User: How can a small protein grip a site that mixes bulky tryptophans, charged side chains and strand backbone? The target is a DUF7907 domain-containing protein, and its partner is a 66-residue minibinder.

Target: MRFTVFVTAALAAFTMSVEAVRNLQKFKVQTKVIEGNRKFDGLWASLYHTGAGTADVYFHNNRTAAFSAFLNHTQFQWVYTGVSQIPYALNLQYQTYAAWGPLEVSPGYGSDYYGKGFVFKNGNQIVDKFEEWTGWLVCDWWHQVPQLFWTQIGAKVKVIPSCAKVQLIART

Starting binder: METETFAFPEGKNGFALARKGDKLFVYSARERQWRESDEEKARKLMKEIGEEEIFEEFLEWVEEAQ

Here is the predicted structure of the unmutated complex.
């Protein structure tokens, strides 16, 4: 029992890192439009591979096909099946002179500042505590599918008919 | 008070526009990057992709939002 307890404790520290990721409450991500084109309401998130192991978040109307996601501490991560079983982490991309930015979803863990700070608010709403983040934006984009973007503090974004400001809702 | 950035996503052609102060910026989805531009260069680009009317709407919106 003492050896088993020690091995379990050491294995639990390592396997809690791996097991915590595996056992985290998985959810699918659904949009809820708060401003703009309502065609983006109730859509489901998946990953669109963009090359070199990176992906964009895109939306569609098929819950069954939606990718599973989870919060690993404050990292917004996705199950991205394929050759590798490692999680993919969402990072905000920041530009000094922009009102909004794209995202990058890539293998591994979220970077400091731009890939951390994701939490639940009001139960199942996914938000970012990063002080520059003011919301989520979904727009029709050049891959012929709606894509996820984020809005930056201190900037004004016109919500044109090809876009909507949304909440991201974790659905189990 | 700082001039606010105005972004105008144009998903069809993979370009977007922003203005901060007297500087104009163009985003390219292919490059995944904002680049500083100017009115002449940006108008030419938008005309080449058939979206000059969107560019003029952007300029009007920025002026109205000042």
């Amino acid at each position: 029992m003492r050896f088993t307890v020690f091995v379990t404790a050491a294995l639990a520290a390592f396997t809690m890192s791996v097991e915590a990721v595996r056992n985290l409450q998985k959810f699918k991500v659904q949009t809820k439009v708060i401003e703009g084109n309502r065609k983006f309401d109730g859509l489901w998130a998946s990953l669109y591979h963009t090359g070199a192991g990176t992906a964009d978040v895109y939306f569609h109307n098929n819950r069954t096909a939606a990718f599973s996601a989870f919060l690993n501490h404050t990292q917004f991560q996705w199950v991205y099946t394929g050759v590798s079983q490692i999680p993919y982490a969402l990072n905000l991309q920041y530009q000094t002179y922009a009102a909004w930015g794209p995202l990058e979803v890539s293998p591994g863990y979220g970077s400091d500042y731009y890939g951390k700070g994701f939490v639940f608010k009001n139960g199942n709403q996914i938000v970012d505590k990063f002080e520059e983040w003011t919301g989520w934006l979904v727009c029709d984009w050049w891959h012929q599918v709606p894509q996820l973007f984020w809005t930056q503090i201190g900037a004004k974004v016109k919500v044109i008919p090809s876009c909507a400001k949304v909440q991201l809702i974790a659905r189990t | 008070m700082e001039t606010e950035t105005f972004a105008f996503p144009e998903g069809k052609n993979g370009f977007a526009l922003a203005r901060k102060g007297d500087k104009l910026f163009v985003y390219s989805a292919r490059e995944r990057q904002w680049r500083e531009s100017d009115e002449e260069k940006a108008r030419k680009l938008m005309k080449e992709i058939g979206e000059e009317e969107i560019f003029e709407e952007f300029l009007e919106w920025v002026e109205e939002a000042q």

Reply: In general, it has to cover nonpolar surface while giving any buried polar group a partner. All structures and outcomes here are computed predictions, with no binding measurements behind them.

User: Is p.Glu10Thr/p.Trp61Phe bad news for predicted binding?

Reply: Neither good nor bad. Binder loop position 10 only grazes target Trp141 with either side chain. In the second helix, Phe61 rests against target Lys156 and Lys158 as tryptophan does, so a smaller ring may suffice. The starting design remains the running best.

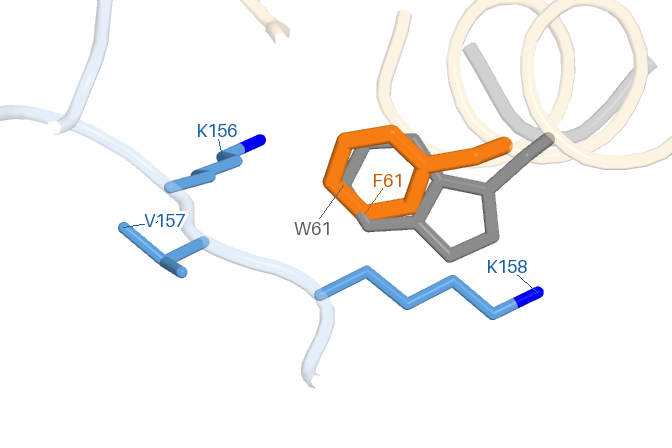
The p.Trp61Phe edit beside target Lys156, Val157 and Lys158, with the old side chain gray, the new one orange and target residues blue. Dashes in these pictures mark polar contacts in a single prediction; only those that persist from model to model count as bonds in the text.

User: Is the p.Phe15Tyr variant a stronger binder?

Reply: No, it is predicted to bind about as well, and is not kept. Either ring on the binder's second strand just brushes target Trp141.

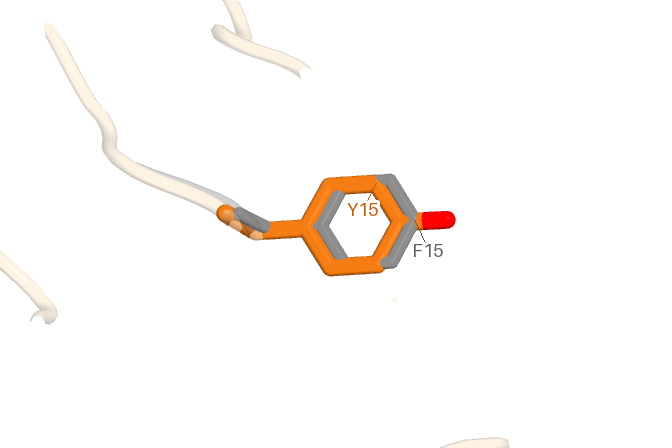
The p.Phe15Tyr edit, with no target residue near enough to draw.

User: With p.Glu4Tyr/p.Phe6Met/p.Glu10Pro, is binding tightened or loosened?

Reply: Tightened, the predictions suggest, making this the running best. Pro10 nestles against target Trp100, Cys139 and Phe149. On the first strand, Tyr4 retains the contact with target Lys156, and position 6 switches to it from Lys158. Binder Ala7 gains backbone hydrogen bonds with both lysines, while Gly11 loses its bond to target Trp142. Proline may stiffen the loop, but no edit can be credited alone.

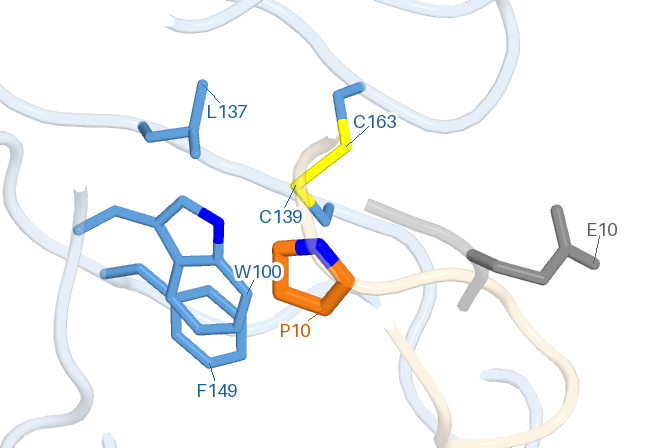
The p.Glu10Pro edit with target Trp100, Cys139 and Phe149.

User: Is the binder worse than the running best after p.Ala7Gln/p.Pro9Ile/p.Trp61Gln?

Reply: Yes, it is modelled to bind worse. The pose shifts, and Gln7 hydrogen-bonds to target Trp100 instead of pairing with the backbone of Lys156 and Lys158. In the loop, Ile9 trades target Val157 and Ile160 for Trp100 and Trp141, while Gln61 holds only target Lys158. Lost strand pairing plausibly outweighs the new contacts.

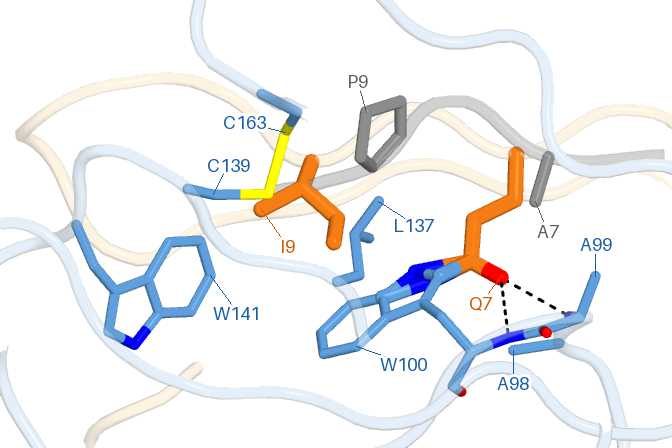
The p.Ala7Gln/p.Pro9Ile edits with target Ala98, Trp100, Cys139 and Trp141.

User: What does p.Thr5Ile/p.Phe15Tyr do to affinity?

Reply: It reduces predicted affinity. Thr5, on the binder's first strand, lies against target Ala98 and Ala99 and pairs with the Lys156 backbone, whereas binder Phe15 has no consistent contact. The variant cannot be placed reliably, so contacts do not explain the loss.

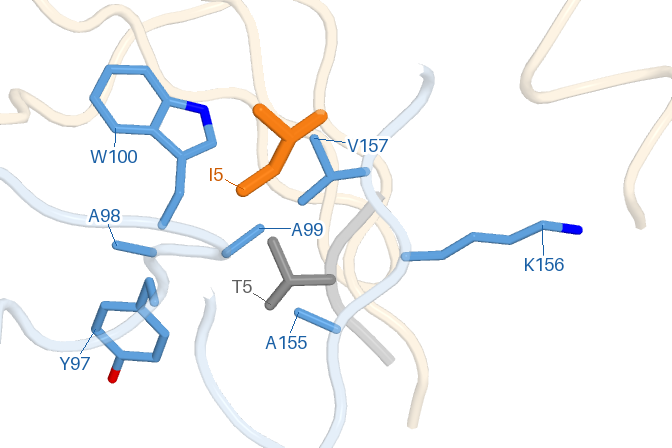
The p.Thr5Ile edit with target Ala98, Ala99 and Lys156.

User: What affinity change is expected for p.Thr5Tyr/p.Ala7Gly/p.Pro10Ile?

Reply: A large predicted decrease, with no dependable pose. The edits alter two binder residues that pair with the target's strand, plus the proline against target Trp100. Added bulk or a floppier backbone could be responsible.

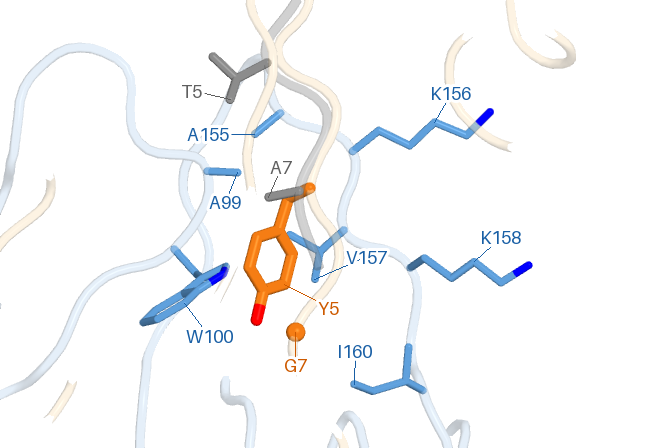
The p.Thr5Tyr/p.Ala7Gly edits with target Ala99, Lys156 and Lys158.

User: Is p.Phe15Tyr/p.Ala29Gly bad news for binding?

Reply: No, the prediction is good news, and both edits carry forward. Binder loop residue Ala29 presses on target Trp141, whereas Gly29 only skims Trp141 and Trp142. Tyr15 brushes target Trp141, and binder Thr5 gains target Ala155. Removing the methyl may let the binder settle, though the glycine is not tested alone.

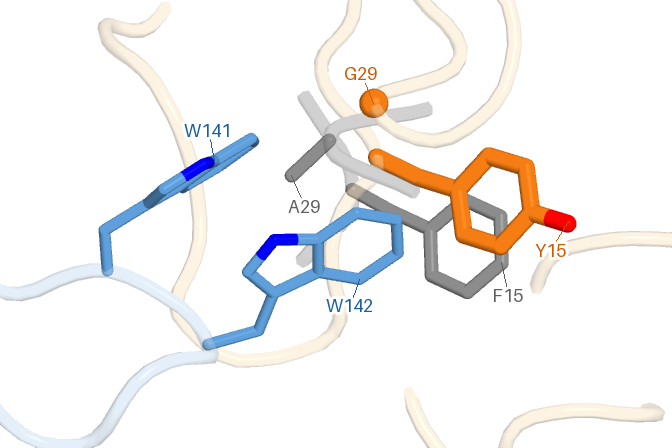
The p.Phe15Tyr/p.Ala29Gly edits with target Trp141 and Trp142.

User: Is the p.Gly14Glu/p.Arg32Leu variant a stronger binder?

Reply: No, it is predicted to be far weaker, and its placement is uncertain. Arg32, on the binder's fourth strand, forms a salt bridge with target Asp56 and a hydrogen bond to the Leu103 backbone. Leucine's side chain can do neither. Glu14 also adds charge to a loop near target Trp141 and Trp142, so either edit may hurt.

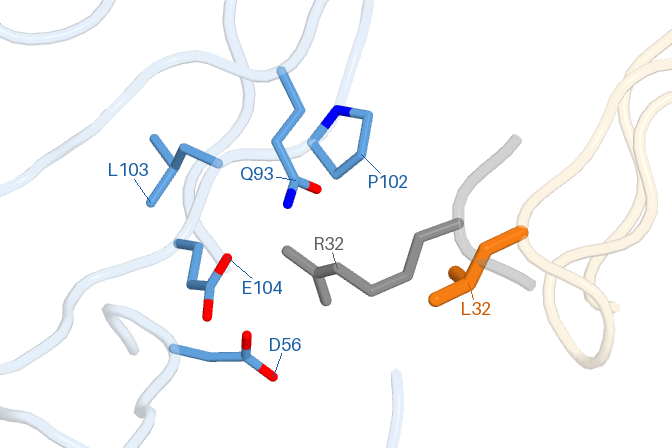
The p.Arg32Leu edit with target Asp56, Gln93 and Leu103.

User: Does p.Glu57Ala tighten or loosen binding?

Reply: Seemingly neither, as modelled, so the running best stands. Glu57, in the binder's second helix, hardly reaches target Lys158 in this design, and alanine makes no lasting contact. There is apparently little to lose.

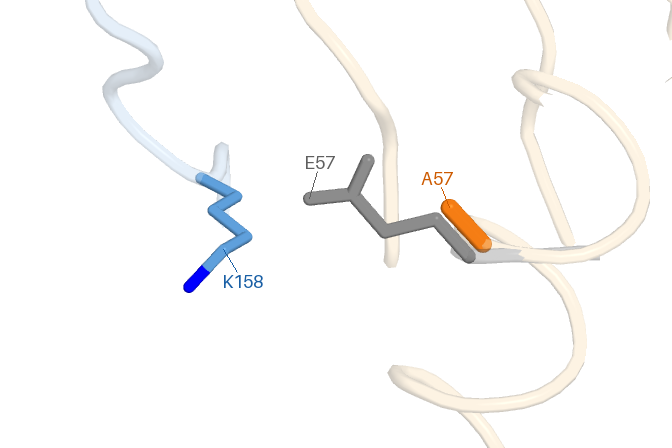
The p.Glu57Ala edit with target Lys158.

User: Is the binder worse after p.Pro9Ile/p.Ala16Tyr?

Reply: Yes, its computed binding is far worse. Binder Pro9 fits against target Val157, Lys158, Ile160 and Cys163, and second-strand Ala16 sits on target Trp100. Larger side chains may crowd these spots, but there is no trustworthy pose to confirm it.

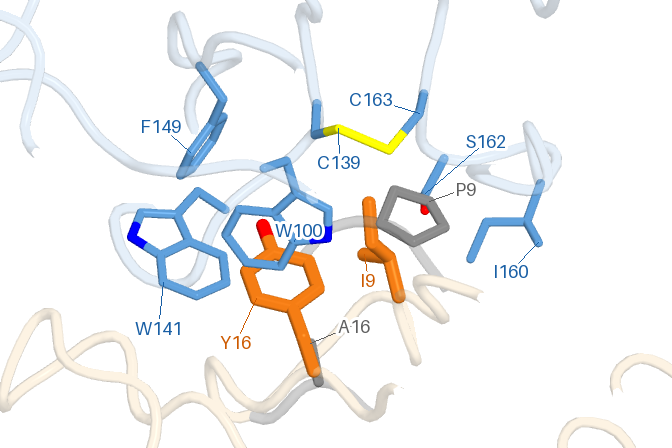
The p.Pro9Ile/p.Ala16Tyr edits with target Trp100, Ile160 and Cys163.

User: What does p.Met6Phe/p.Phe8Met/p.Tyr27Phe do to affinity?

Reply: It sharply reduces predicted affinity. Beforehand, binder Met6 grazes target Lys156, Phe8 contacts target Trp100 and Lys158, and third-strand Tyr27 lies against target Trp100, Pro102 and Trp141. This trial yields no reliable pose, leaving the cause unresolved.

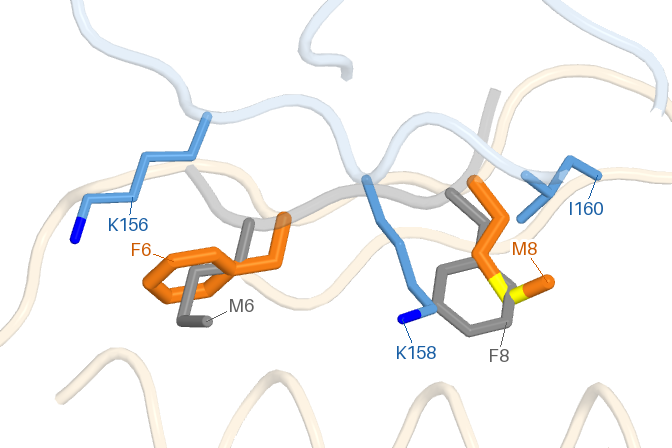
The p.Met6Phe/p.Phe8Met edits with target Lys156, Lys158 and Ile160.

User: What affinity change is expected for p.Lys20Ala/p.Arg32Leu/p.Trp34Ile?

Reply: A predicted decrease. Leu32 finds target Trp100 and Trp141 but gives up the Asp56 salt bridge. On the same binder strand, Trp34 covers target Gln95, Ala98 and Trp100 and hydrogen-bonds to the Trp100 backbone, whereas Ile34 meets target Thr96 and Tyr97. Binder position 20 makes little contact either way. Nonpolar packing seems a poor substitute for those polar bonds.

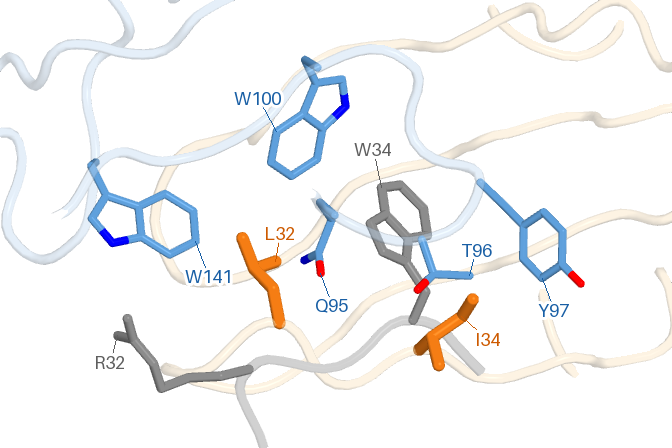
The p.Arg32Leu/p.Trp34Ile edits with target Thr96, Tyr97, Trp100 and Trp141.

User: Is p.Ala7Ser bad news for binding?

Reply: Yes, the prediction is bad news. Ser7 keeps the strand pairing and adds a hydrogen bond to target Trp100, but binder Tyr4 and Thr5 lose their contacts with target Gly154. Taking a polar group out of water here may cost more than its new bond returns, which would also fit glutamine.

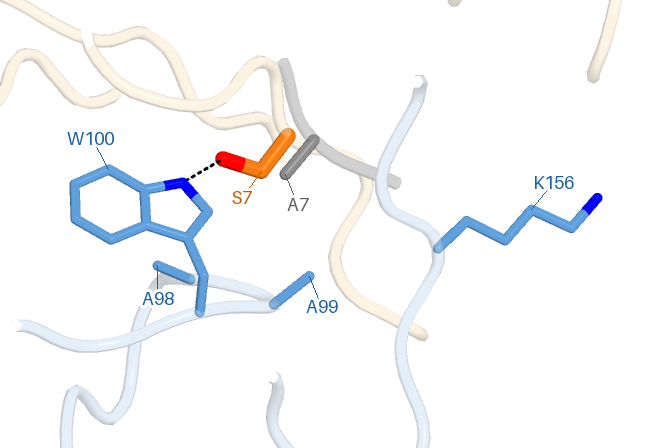
The p.Ala7Ser edit with target Ala99, Trp100 and Lys156.

User: Is the variant with only p.Thr5Ile a stronger binder?

Reply: Yes, it is predicted to be stronger and becomes the running best. The binder's first strand slides by two residues. Thr3 takes over Thr5's backbone bonds with target Gly154 and Lys156, while Ile5 takes over Ala7's with target Lys156 and Lys158. Isoleucine keeps threonine's contacts with target Ala99 and Ala155 and adds Trp100, a patch that plausibly suits a nonpolar, strand-favoring residue. The same edit fares worse in the earlier trial with Tyr15, which lacks only Gly29, so its value depends on context.

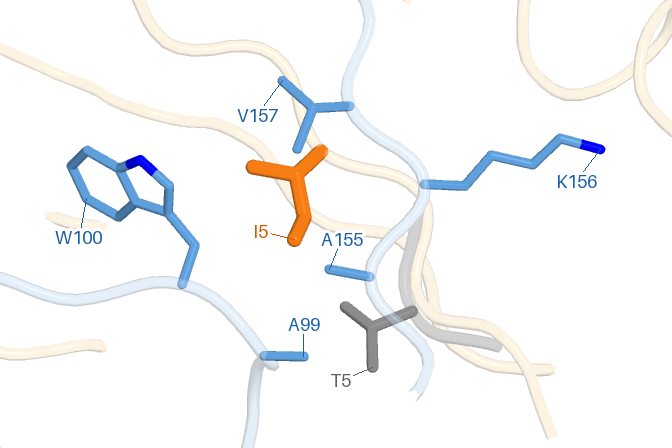
The p.Thr5Ile edit with target Ala99, Trp100 and Ala155.

User: With p.Phe8Leu, is binding tightened or loosened?

Reply: Greatly tightened, by the look of the prediction, so the edit is kept. Either side chain in this binder loop only skims target Trp141, Ile160 and Ser162. Nearby, binder Pro9 trades target Asp140 and Ser162 for Ile160, and Pro10 gains target Asp140 and Trp141. The loop may seat better, but these contacts do not explain so large a gain.

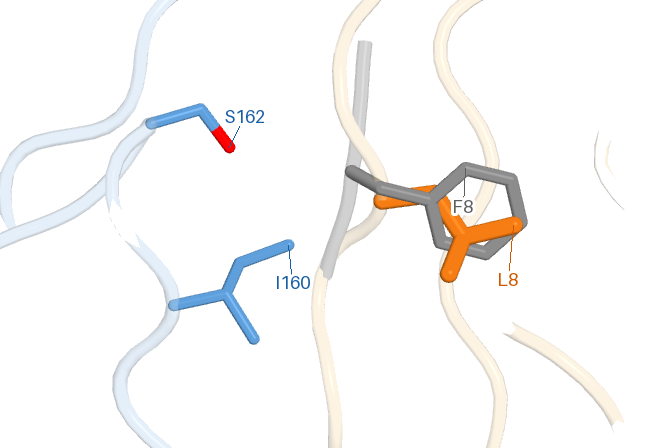
The p.Phe8Leu edit with target Ile160 and Ser162.

User: Is the binder worse than the running best after p.Gly14Trp?

Reply: No, it is expected to bind about the same, and glycine stays. Trp14 leans on target Trp141 and Trp142, which glycine hardly reaches, and hydrogen-bonds to the Trp141 backbone. Binder Arg30 loses its contact with target Trp142, perhaps cancelling the benefit.

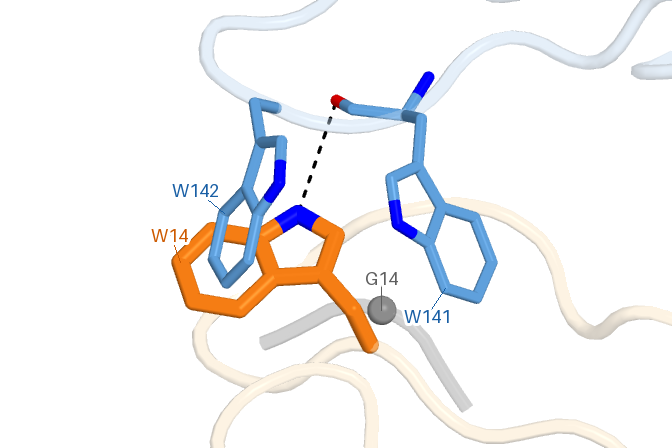
The p.Gly14Trp edit with target Trp141 and Trp142.

User: Which design is best overall?

Reply: The one carrying p.Glu4Tyr/p.Thr5Ile/p.Phe6Met/p.Phe8Leu/p.Glu10Pro/p.Phe15Tyr/p.Ala29Gly. It is predicted to bind far better than the start, with a confidently modelled interface.

Final binder: METYIMALPPGKNGYALARKGDKLFVYSGRERQWRESDEEKARKLMKEIGEEEIFEEFLEWVEEAQ

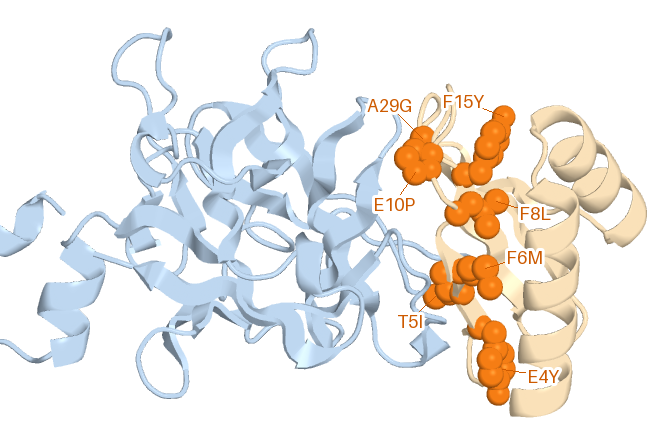
The whole final complex, with the target pale blue, the binder pale orange and side chains that differ from the start as orange spheres.

User: What does this target want from a binder?

Reply: The predictions favor a binder strand whose positions 3 and 5 pair with the backbone of target Gly154, Lys156 and Lys158. They favor nonpolar Ile5 when accompanied by Gly29, followed by a loop of Leu8, Pro9 and Pro10. Around target Trp100, the preferred binder has small Ala16 and aromatic Tyr27 and Trp34. Its Arg32 offers positive charge to target Asp56, and a ring at position 61 covers the target's Lys156 and Lys158.

The predictions argue against polar side chains at binder position 7, at least before the strand slides. They also disfavor replacing the prolines, enlarging Ala16, or making Arg32 and Trp34 aliphatic, although those warnings rest on combined edits.